# Designing a nanobody against MraZ

The target is the transcriptional regulator MraZ from Kordiimonadaceae.

Target sequence: MALFLSTFTMKVDKKGRVSVPAPFRAAVDGGSFKGVVVYRALKGHFLEGADLAYLEDLSQKIYSDFGPFDDDQMAVATAILAGASQLPFDGDGRVLLPPDLKAFAGIEDQATFAGIGHKFQVWNPAAFEAHKAAQLPLAPKAAAKLTPFPPRGQS

Starting nanobody, numbered sequentially along the chain: QVQLVESGGGLVQPGGSLRLSCAASGFIISDFIMGWYRQAPGKQRELVARFFSEDVSVYADSVKGRFTISGDNAKNTVYLQMNSLKPEDTAVYYCNALGYDFYYDNKAYDYWGQGTQVTVSS

The two are predicted to dock like this:
Amino acid sequence: MALFLSTFTMKVDKKGRVSVPAPFRAAVDGGSFKGVVVYRALKGHFLEGADLAYLEDLSQKIYSDFGPFDDDQMAVATAILAGASQLPFDGDGRVLLPPDLKAFAGIEDQATFAGIGHKFQVWNPAAFEAHKAAQLPLAPKAAAKLTPFPPRGQS
Amino acid sequence: QVQLVESGGGLVQPGGSLRLSCAASGFIISDFIMGWYRQAPGKQRELVARFFSEDVSVYADSVKGRFTISGDNAKNTVYLQMNSLKPEDTAVYYCNALGYDFYYDNKAYDYWGQGTQVTVSS
Repeated sequence: MALFLSTFTMKVDKKGRVSVPAPFRAAVDGGSFKGVVVYRALKGHFLEGADLAYLEDLSQKIYSDFGPFDDDQMAVATAILAGASQLPFDGDGRVLLPPDLKAFAGIEDQATFAGIGHKFQVWNPAAFEAHKAAQLPLAPKAAAKLTPFPPRGQS
Repeated sequence: QVQLVESGGGLVQPGGSLRLSCAASGFIISDFIMGWYRQAPGKQRELVARFFSEDVSVYADSVKGRFTISGDNAKNTVYLQMNSLKPEDTAVYYCNALGYDFYYDNKAYDYWGQGTQVTVSS
């Protein structure tokens, strides 16, 4: 399972190509698809990305958690699955950001990649700094809600 | 039809306040990055504020701490609260909607209002 950590700000060229950070490329290297899958976030104007296996798992969860013909299932599947782009790496480790995804996230000549575990986010850099400033003060109280790790040897 | 209609401009003394409104029709503002730009005579249009989400907004350095962008999804309207106004804030202020309307016609959009004049003078 891919694990995305750390924050990187990368240049976006005039054609919309951007290098995916080397640690993120390494995180997806074991998968069947040599690239990343990127889609619009639901809660703001930024992108989410992951490996293809994550999207396969998410697709399965969407259909198992909602019944057939559920309006909520259709809404989530349309927004995330139908709206997702499979972005293959080129020979230099770059992907081509689709113009609609660039516009949705307000990405111009730079993009910030933020690893947040089993997925990453792609932001306009100034928007990411504002996002970070809003999130960091909340982290201590939120982290106190985490349950303890299971005892070792019970896996 | 897509329309952006600005209101709330006018003449104000230095240190005063104004609230600009931008009523949108023909699209849902939450699907677009809503923003305010301004253009003073003889200058290029410049970013004032962009609204990325409830908790995330970006401001030009010259207006940080004085201006606040906000959105009201129920009224499909974006606001710019301008406090501590200065003569250098004198400009035509434009509402902008930038994004891609997945649900309307699957195209990128860059819409502008007609602008509203803000004049800050004693």

All structures and outcomes here are computer predictions, and none has been measured.

## CDR1, CDR2 and the surface around target H45

What does S30N do to the binder, whose S30 makes a backbone hydrogen bond with target H45? The replacement is predicted to be harmless. N30 keeps the bond, which seems indifferent to this exchange of small polar side chains. The starting design remains the parent, the best design so far.

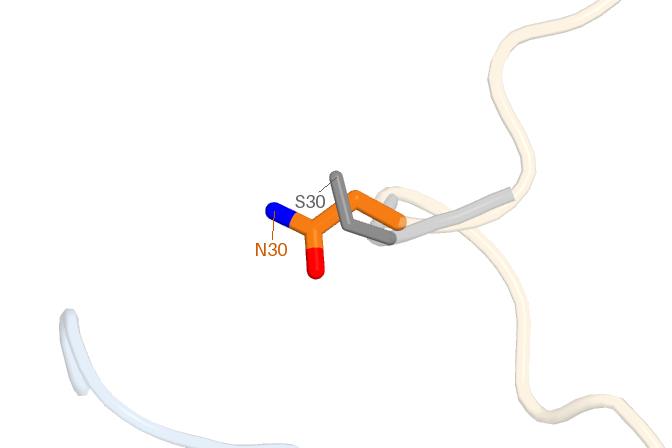
Binder S30N, with no target residue near enough to draw; close-ups show old side chains in gray, new ones in orange and target residues in blue. In every panel, a dashed line is a polar contact in that particular model; a bond that most other predictions lack is treated as absent in the text.

How do F32V, V56F, S57Y and Y103N fare together? In the parent, F32 has a backbone hydrogen bond with target H45, V56 rests on target W123, A127 and H131, S57 grazes target A130, and Y103 has no lasting contact. The set is predicted to be very harmful and is dropped. No reliable binding arrangement emerges. Two new aromatic rings may crowd the target helix, though no single replacement can be blamed.

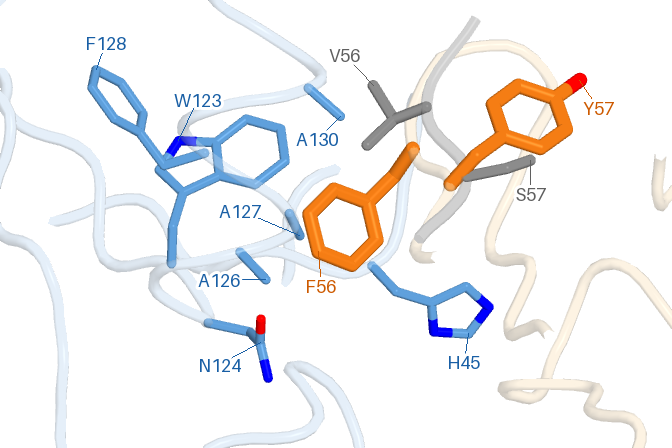
Binder V56F and S57Y near target W123, A127 and A130.

What about F51N, F52L, V58R and Y100M? Binder F51 brushes target H45, while F52 bonds to it backbone to backbone and packs against target H45, N124 and A127. Binder V58 lies on target A126 and A127, and binder Y100 on target D100. Predicted to be severely harmful, the mutant is discarded. Its placement is uncertain, perhaps because it loses aromatic packing or sets a long, charged arginine against two alanines.

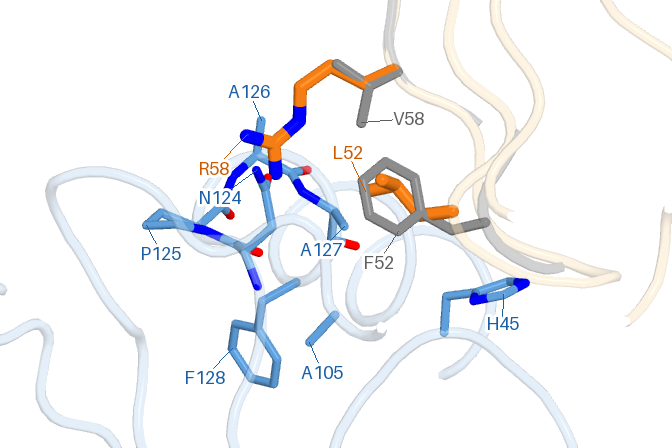
Binder F52L and V58R near target H45, N124, A126 and A127.

How does the binder respond to I33V with D55E? Its I33 sits against target H45 and A105, and its D55 just reaches target A134. Although both replacements are conservative, the pair is predicted to be very harmful, so the parent stays. The model finds no dependable complex, and the old contacts do not explain so large a loss.

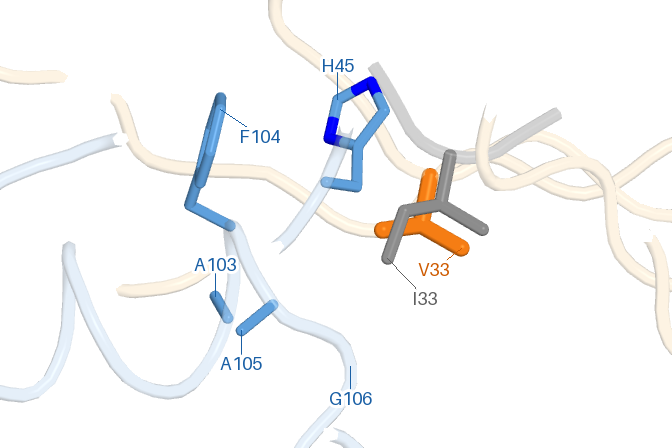
Binder I33V beside target H45, A103 and A105.

What follows from F52M and Y100H, where binder F52 meets target H45, N124 and A127 and binder Y100 meets target D100? This pair is predicted to be strongly harmful and is set aside. The mutant has no settled position on the target. Flexible methionine may be a poor substitute for a flat ring, but the histidine could also be responsible.

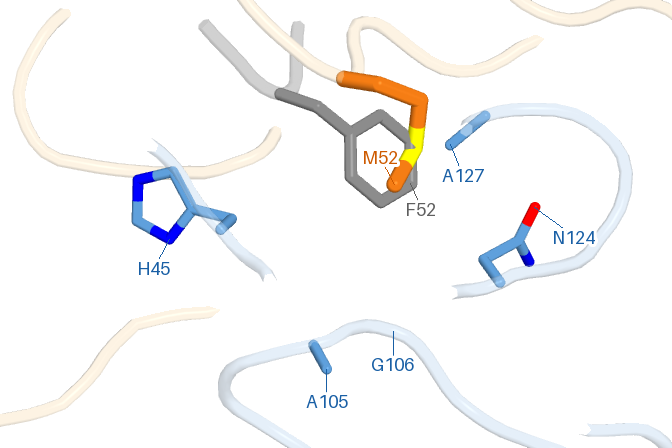
Binder F52M beside target H45, N124 and A127.

What does V58F do alone, given that binder V58 packs against target A126 and A127? It is predicted to be very harmful, and valine stays. No convincing complex forms. Alanines on a helix let a partner come close, so there is probably too little room for a ring.

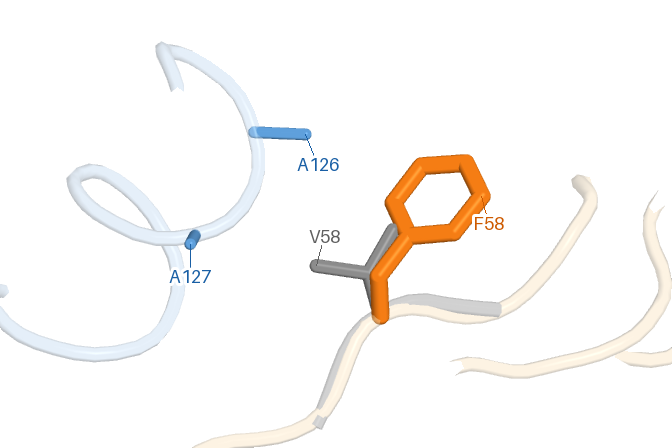
Binder V58F facing target A126 and A127.

And V56T, S57T, A108P and D110N? Binder V56 covers target W123, A127 and H131, S57 skims target A130, and A108 and D110 make no regular contact. The combination is predicted to be highly harmful and goes no further. The binding geometry becomes uncertain. Threonine may bring an unwelcome hydroxyl into the packing at 56, or proline may reshape CDR3.

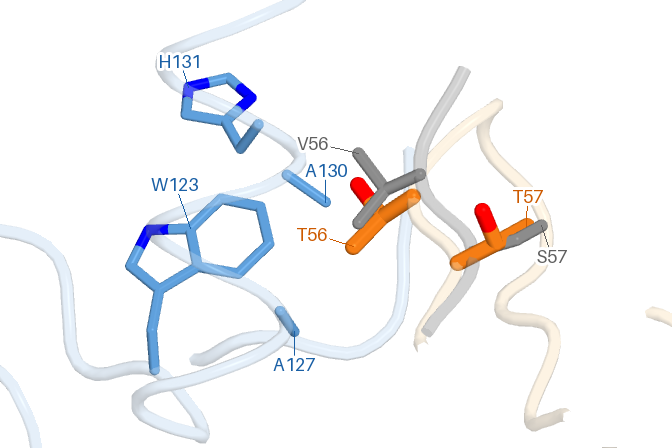
Binder V56T and S57T near target W123, A127, A130 and H131.

## CDR3 position 102 and CDR2 position 52

What happens with F102V, when binder F102 only brushes target R40? This replacement is predicted to be harmless, and the parent is unchanged. V102 has no persistent contact, suggesting that the phenylalanine ring contributes little.

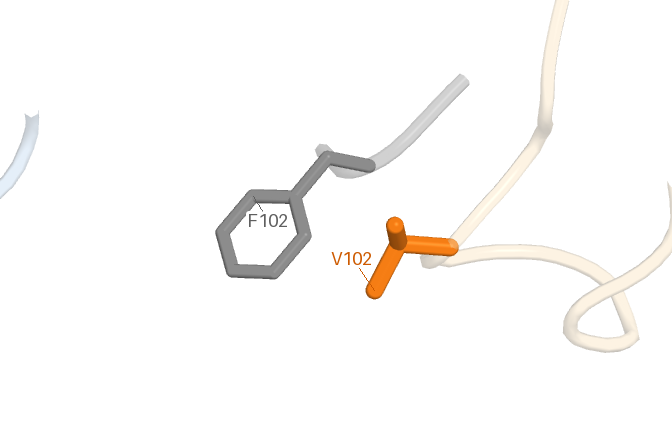
Binder F102V, with no target residue near enough to draw.

How does F52P fare alone? Binder F52 supplies a backbone hydrogen bond to target H45 and packing on target H45, N124 and A127. Proline is predicted to be severely harmful and is rejected. The mutant finds no reliable placement. Proline removes the ring and the backbone NH and restricts the chain's shape. All three mutants lacking F52 fare badly, which fits a need for its aromatic packing.

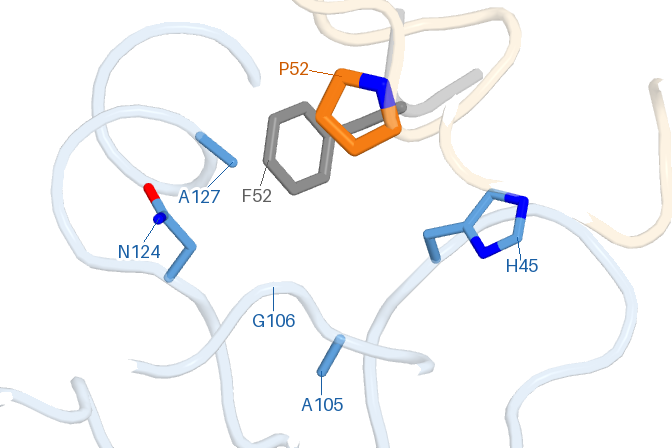
Binder F52P beside target H45, N124 and A127.

What does F102Y make of the binder's faint contact with target R40? It is predicted to be helpful, and the mutant becomes the parent. Y102 hydrogen-bonds to target R40 and D100 and packs against the latter. Binder Y100 also gains packing on target A103, while I33 loses target A105. The added hydroxyl probably explains the gain, since it can engage charged groups as neither phenylalanine nor valine can.

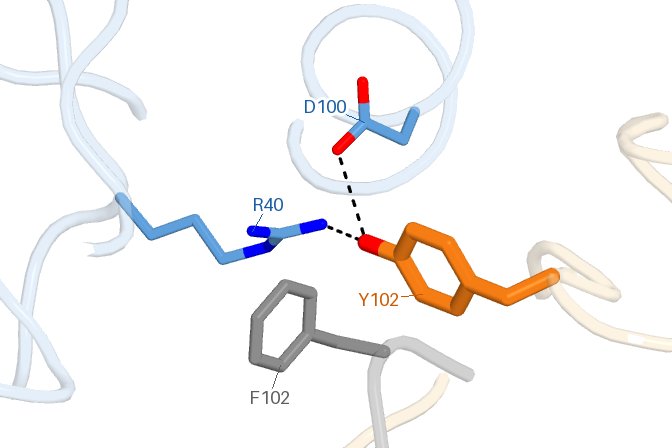
Binder F102Y with target R40 and D100.

## The surface from target A103 to E108

What comes of S30Y, I33H, R50Y and D55Y? Binder S30 and I33 both contact target H45, R50 forms a salt bridge with target E108, and D55 grazes target A134. Together the replacements are predicted to be very harmful, and none is kept. No trustworthy complex remains. Tyrosine cannot preserve the charge pairing, and the added bulk elsewhere may also interfere.

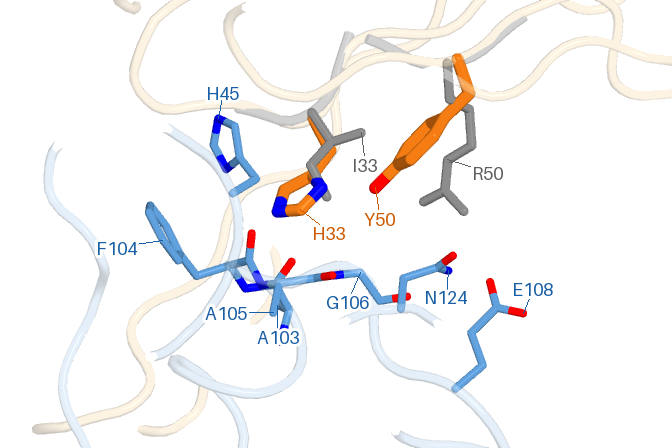
Binder I33H and R50Y near target H45, A105 and E108.

How do F32L, I33V, L98R and N106G work out? Binder F32 has its backbone bond with target H45, I33 packs on the same histidine, L98 lightly touches target A103 and G106, and N106 has no steady partner. This mutant is predicted to be helpful and takes over as the parent.

Binder L32 now packs on target A103, V33 retains target H45, and R98 lies against target E108 in a salt bridge. G106 remains out of contact. The hydrogen bonds from binder positions 30, 32 and 102 disappear. A second arginine at the glutamate plausibly outweighs those losses, though this mutant cannot separate the contributions. It does show that V33 is acceptable in this setting.

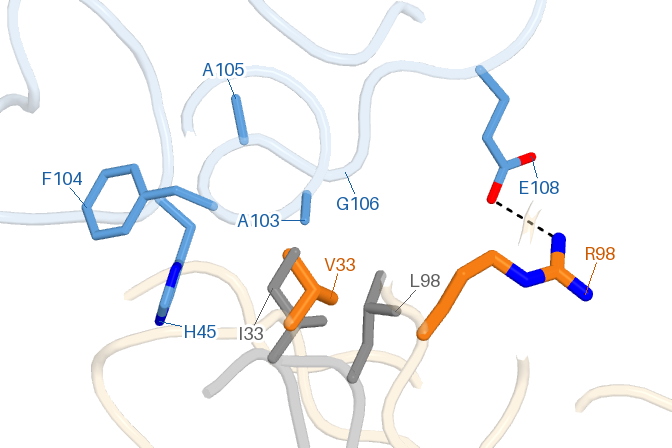
Binder I33V and L98R near target H45, A103 and E108.

What is the effect of L32Y, V56I, R98Q and G106N? In the parent, L32 rests on target A103, V56 on target W123, A127, A130 and H131, and R98 pairs with target E108, while G106 has no stable contact. The set is predicted to be strongly harmful, so the parent stands.

Binder Q98 offers target E108 only a hydrogen bond, I56 loses target A130, and both Y32 and Y100 lack packing on target A103. N106 gains no contact. Backbone bonds from binder positions 30 and 32 to target H45 return, but apparently cannot make up for the lost charge and packing.

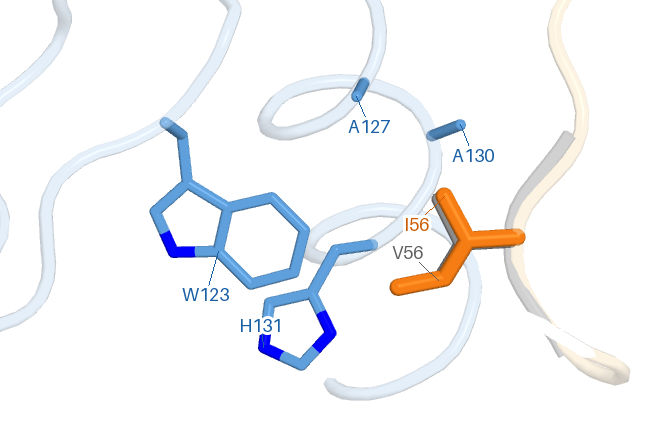
Binder V56I against target W123, A127, A130 and H131.

What about R50G, F51I, S57R and Y104F? Binder R50 pairs with target E108, F51 and S57 skim target H45 and A130 respectively, and Y104 has no consistent contact. Predicted to be very harmful, these replacements are all dropped. The model cannot place the mutant with confidence. Losing the R50 salt bridge is a likely cause, though it is not tested alone.

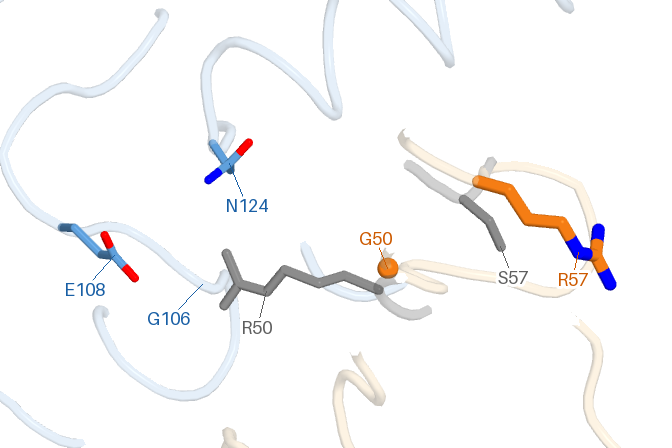
Binder R50G and S57R near target G106, E108 and N124.

## Binder positions 30, 98 and 99

What does S30N do now that binder S30 only grazes target H45 and F104? It is again predicted to be harmless, and is not adopted. N30 makes the same faint contacts, as might be expected at the rim of the interface.

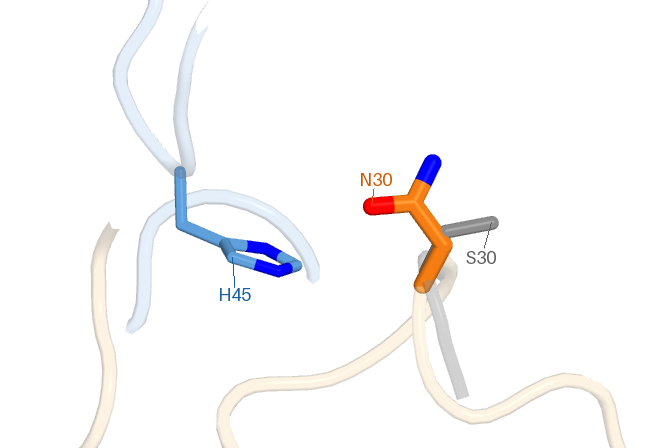
Binder S30N near target H45.

What happens when R98L restores leucine where binder R98 packs and pairs with target E108? The reversal is predicted to be harmful, so arginine stays. L98 merely brushes target A103 and G106 and cannot complement the glutamate's charge. This single replacement supports crediting R98 with at least part of the earlier gain.

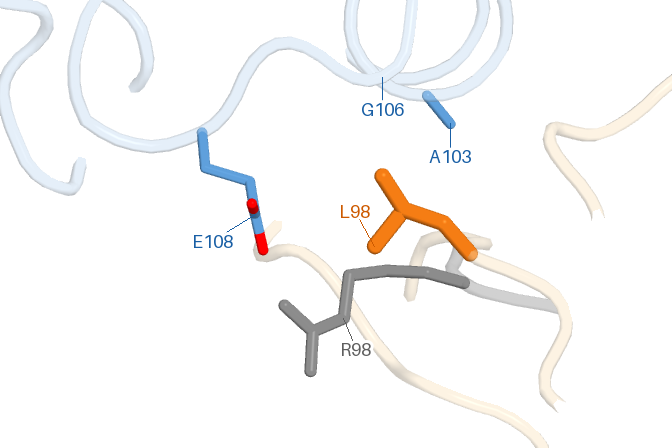
Binder R98L near target A103, G106 and E108.

How does S30N fare alongside G99N? Binder S30 lightly touches target H45 and F104, and G99 grazes target A103. The pair is predicted to be helpful and is carried forward. Both asparagines keep the same faint contacts, which leaves the gain unexplained. Since S30N alone changes little in this parent, G99N is the likelier source, perhaps by steadying CDR3.

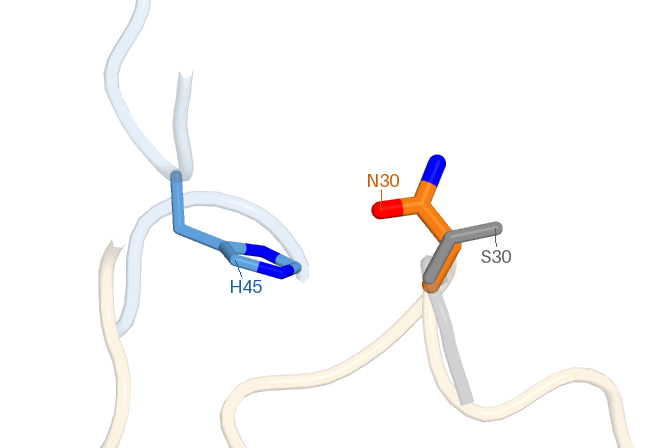
Binder S30N beside target H45.

## The whole interface

This last mutant is the best design overall, with predicted binding far better than that of the start. It carries S30N, F32L, I33V, L98R, G99N, F102Y and N106G.

Final sequence: QVQLVESGGGLVQPGGSLRLSCAASGFIINDLVMGWYRQAPGKQRELVARFFSEDVSVYADSVKGRFTISGDNAKNTVYLQMNSLKPEDTAVYYCNARNYDYYYDGKAYDYWGQGTQVTVSS

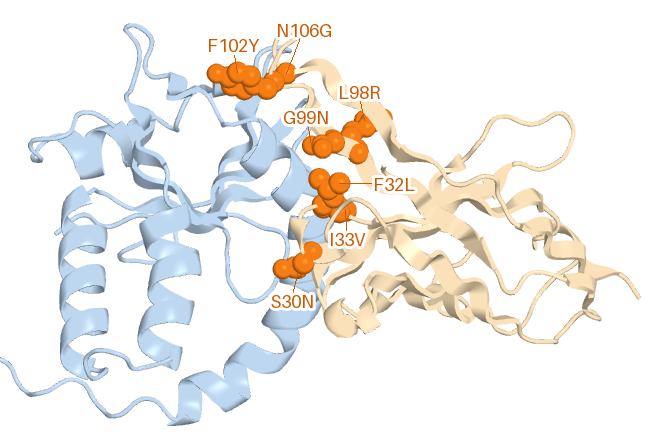
The final complex, with the target in pale blue, the binder in pale orange and side chains that differ from the start as orange spheres.

What does this target want from a binder? In CDR2, the predictions favor phenylalanine at 52, packed against target H45, N124 and A127 and bonded backbone to backbone with H45. They favor compact valines at binder 56 and 58, along the target helix from A126 to H131. Target E108 is best met by positive charge, supplied by binder R50 and R98.

Aliphatic side chains suit CDR1, with binder L32 on target A103 and V33 on target H45 and G106. In CDR3, Y100 packs against target P99, K102 and A103 and hydrogen-bonds to the backbone of target I107. Asparagine at binder 99 appears useful, as does tyrosine at 102 when introduced, although its hydrogen bonds do not persist. Position 30 accepts serine or asparagine.

The clearest things to avoid, according to single replacements, are proline at binder 52, a bulky ring at 58 and loss of the arginine at 98. Combined mutants also argue, less directly, against removing R50 or altering V56.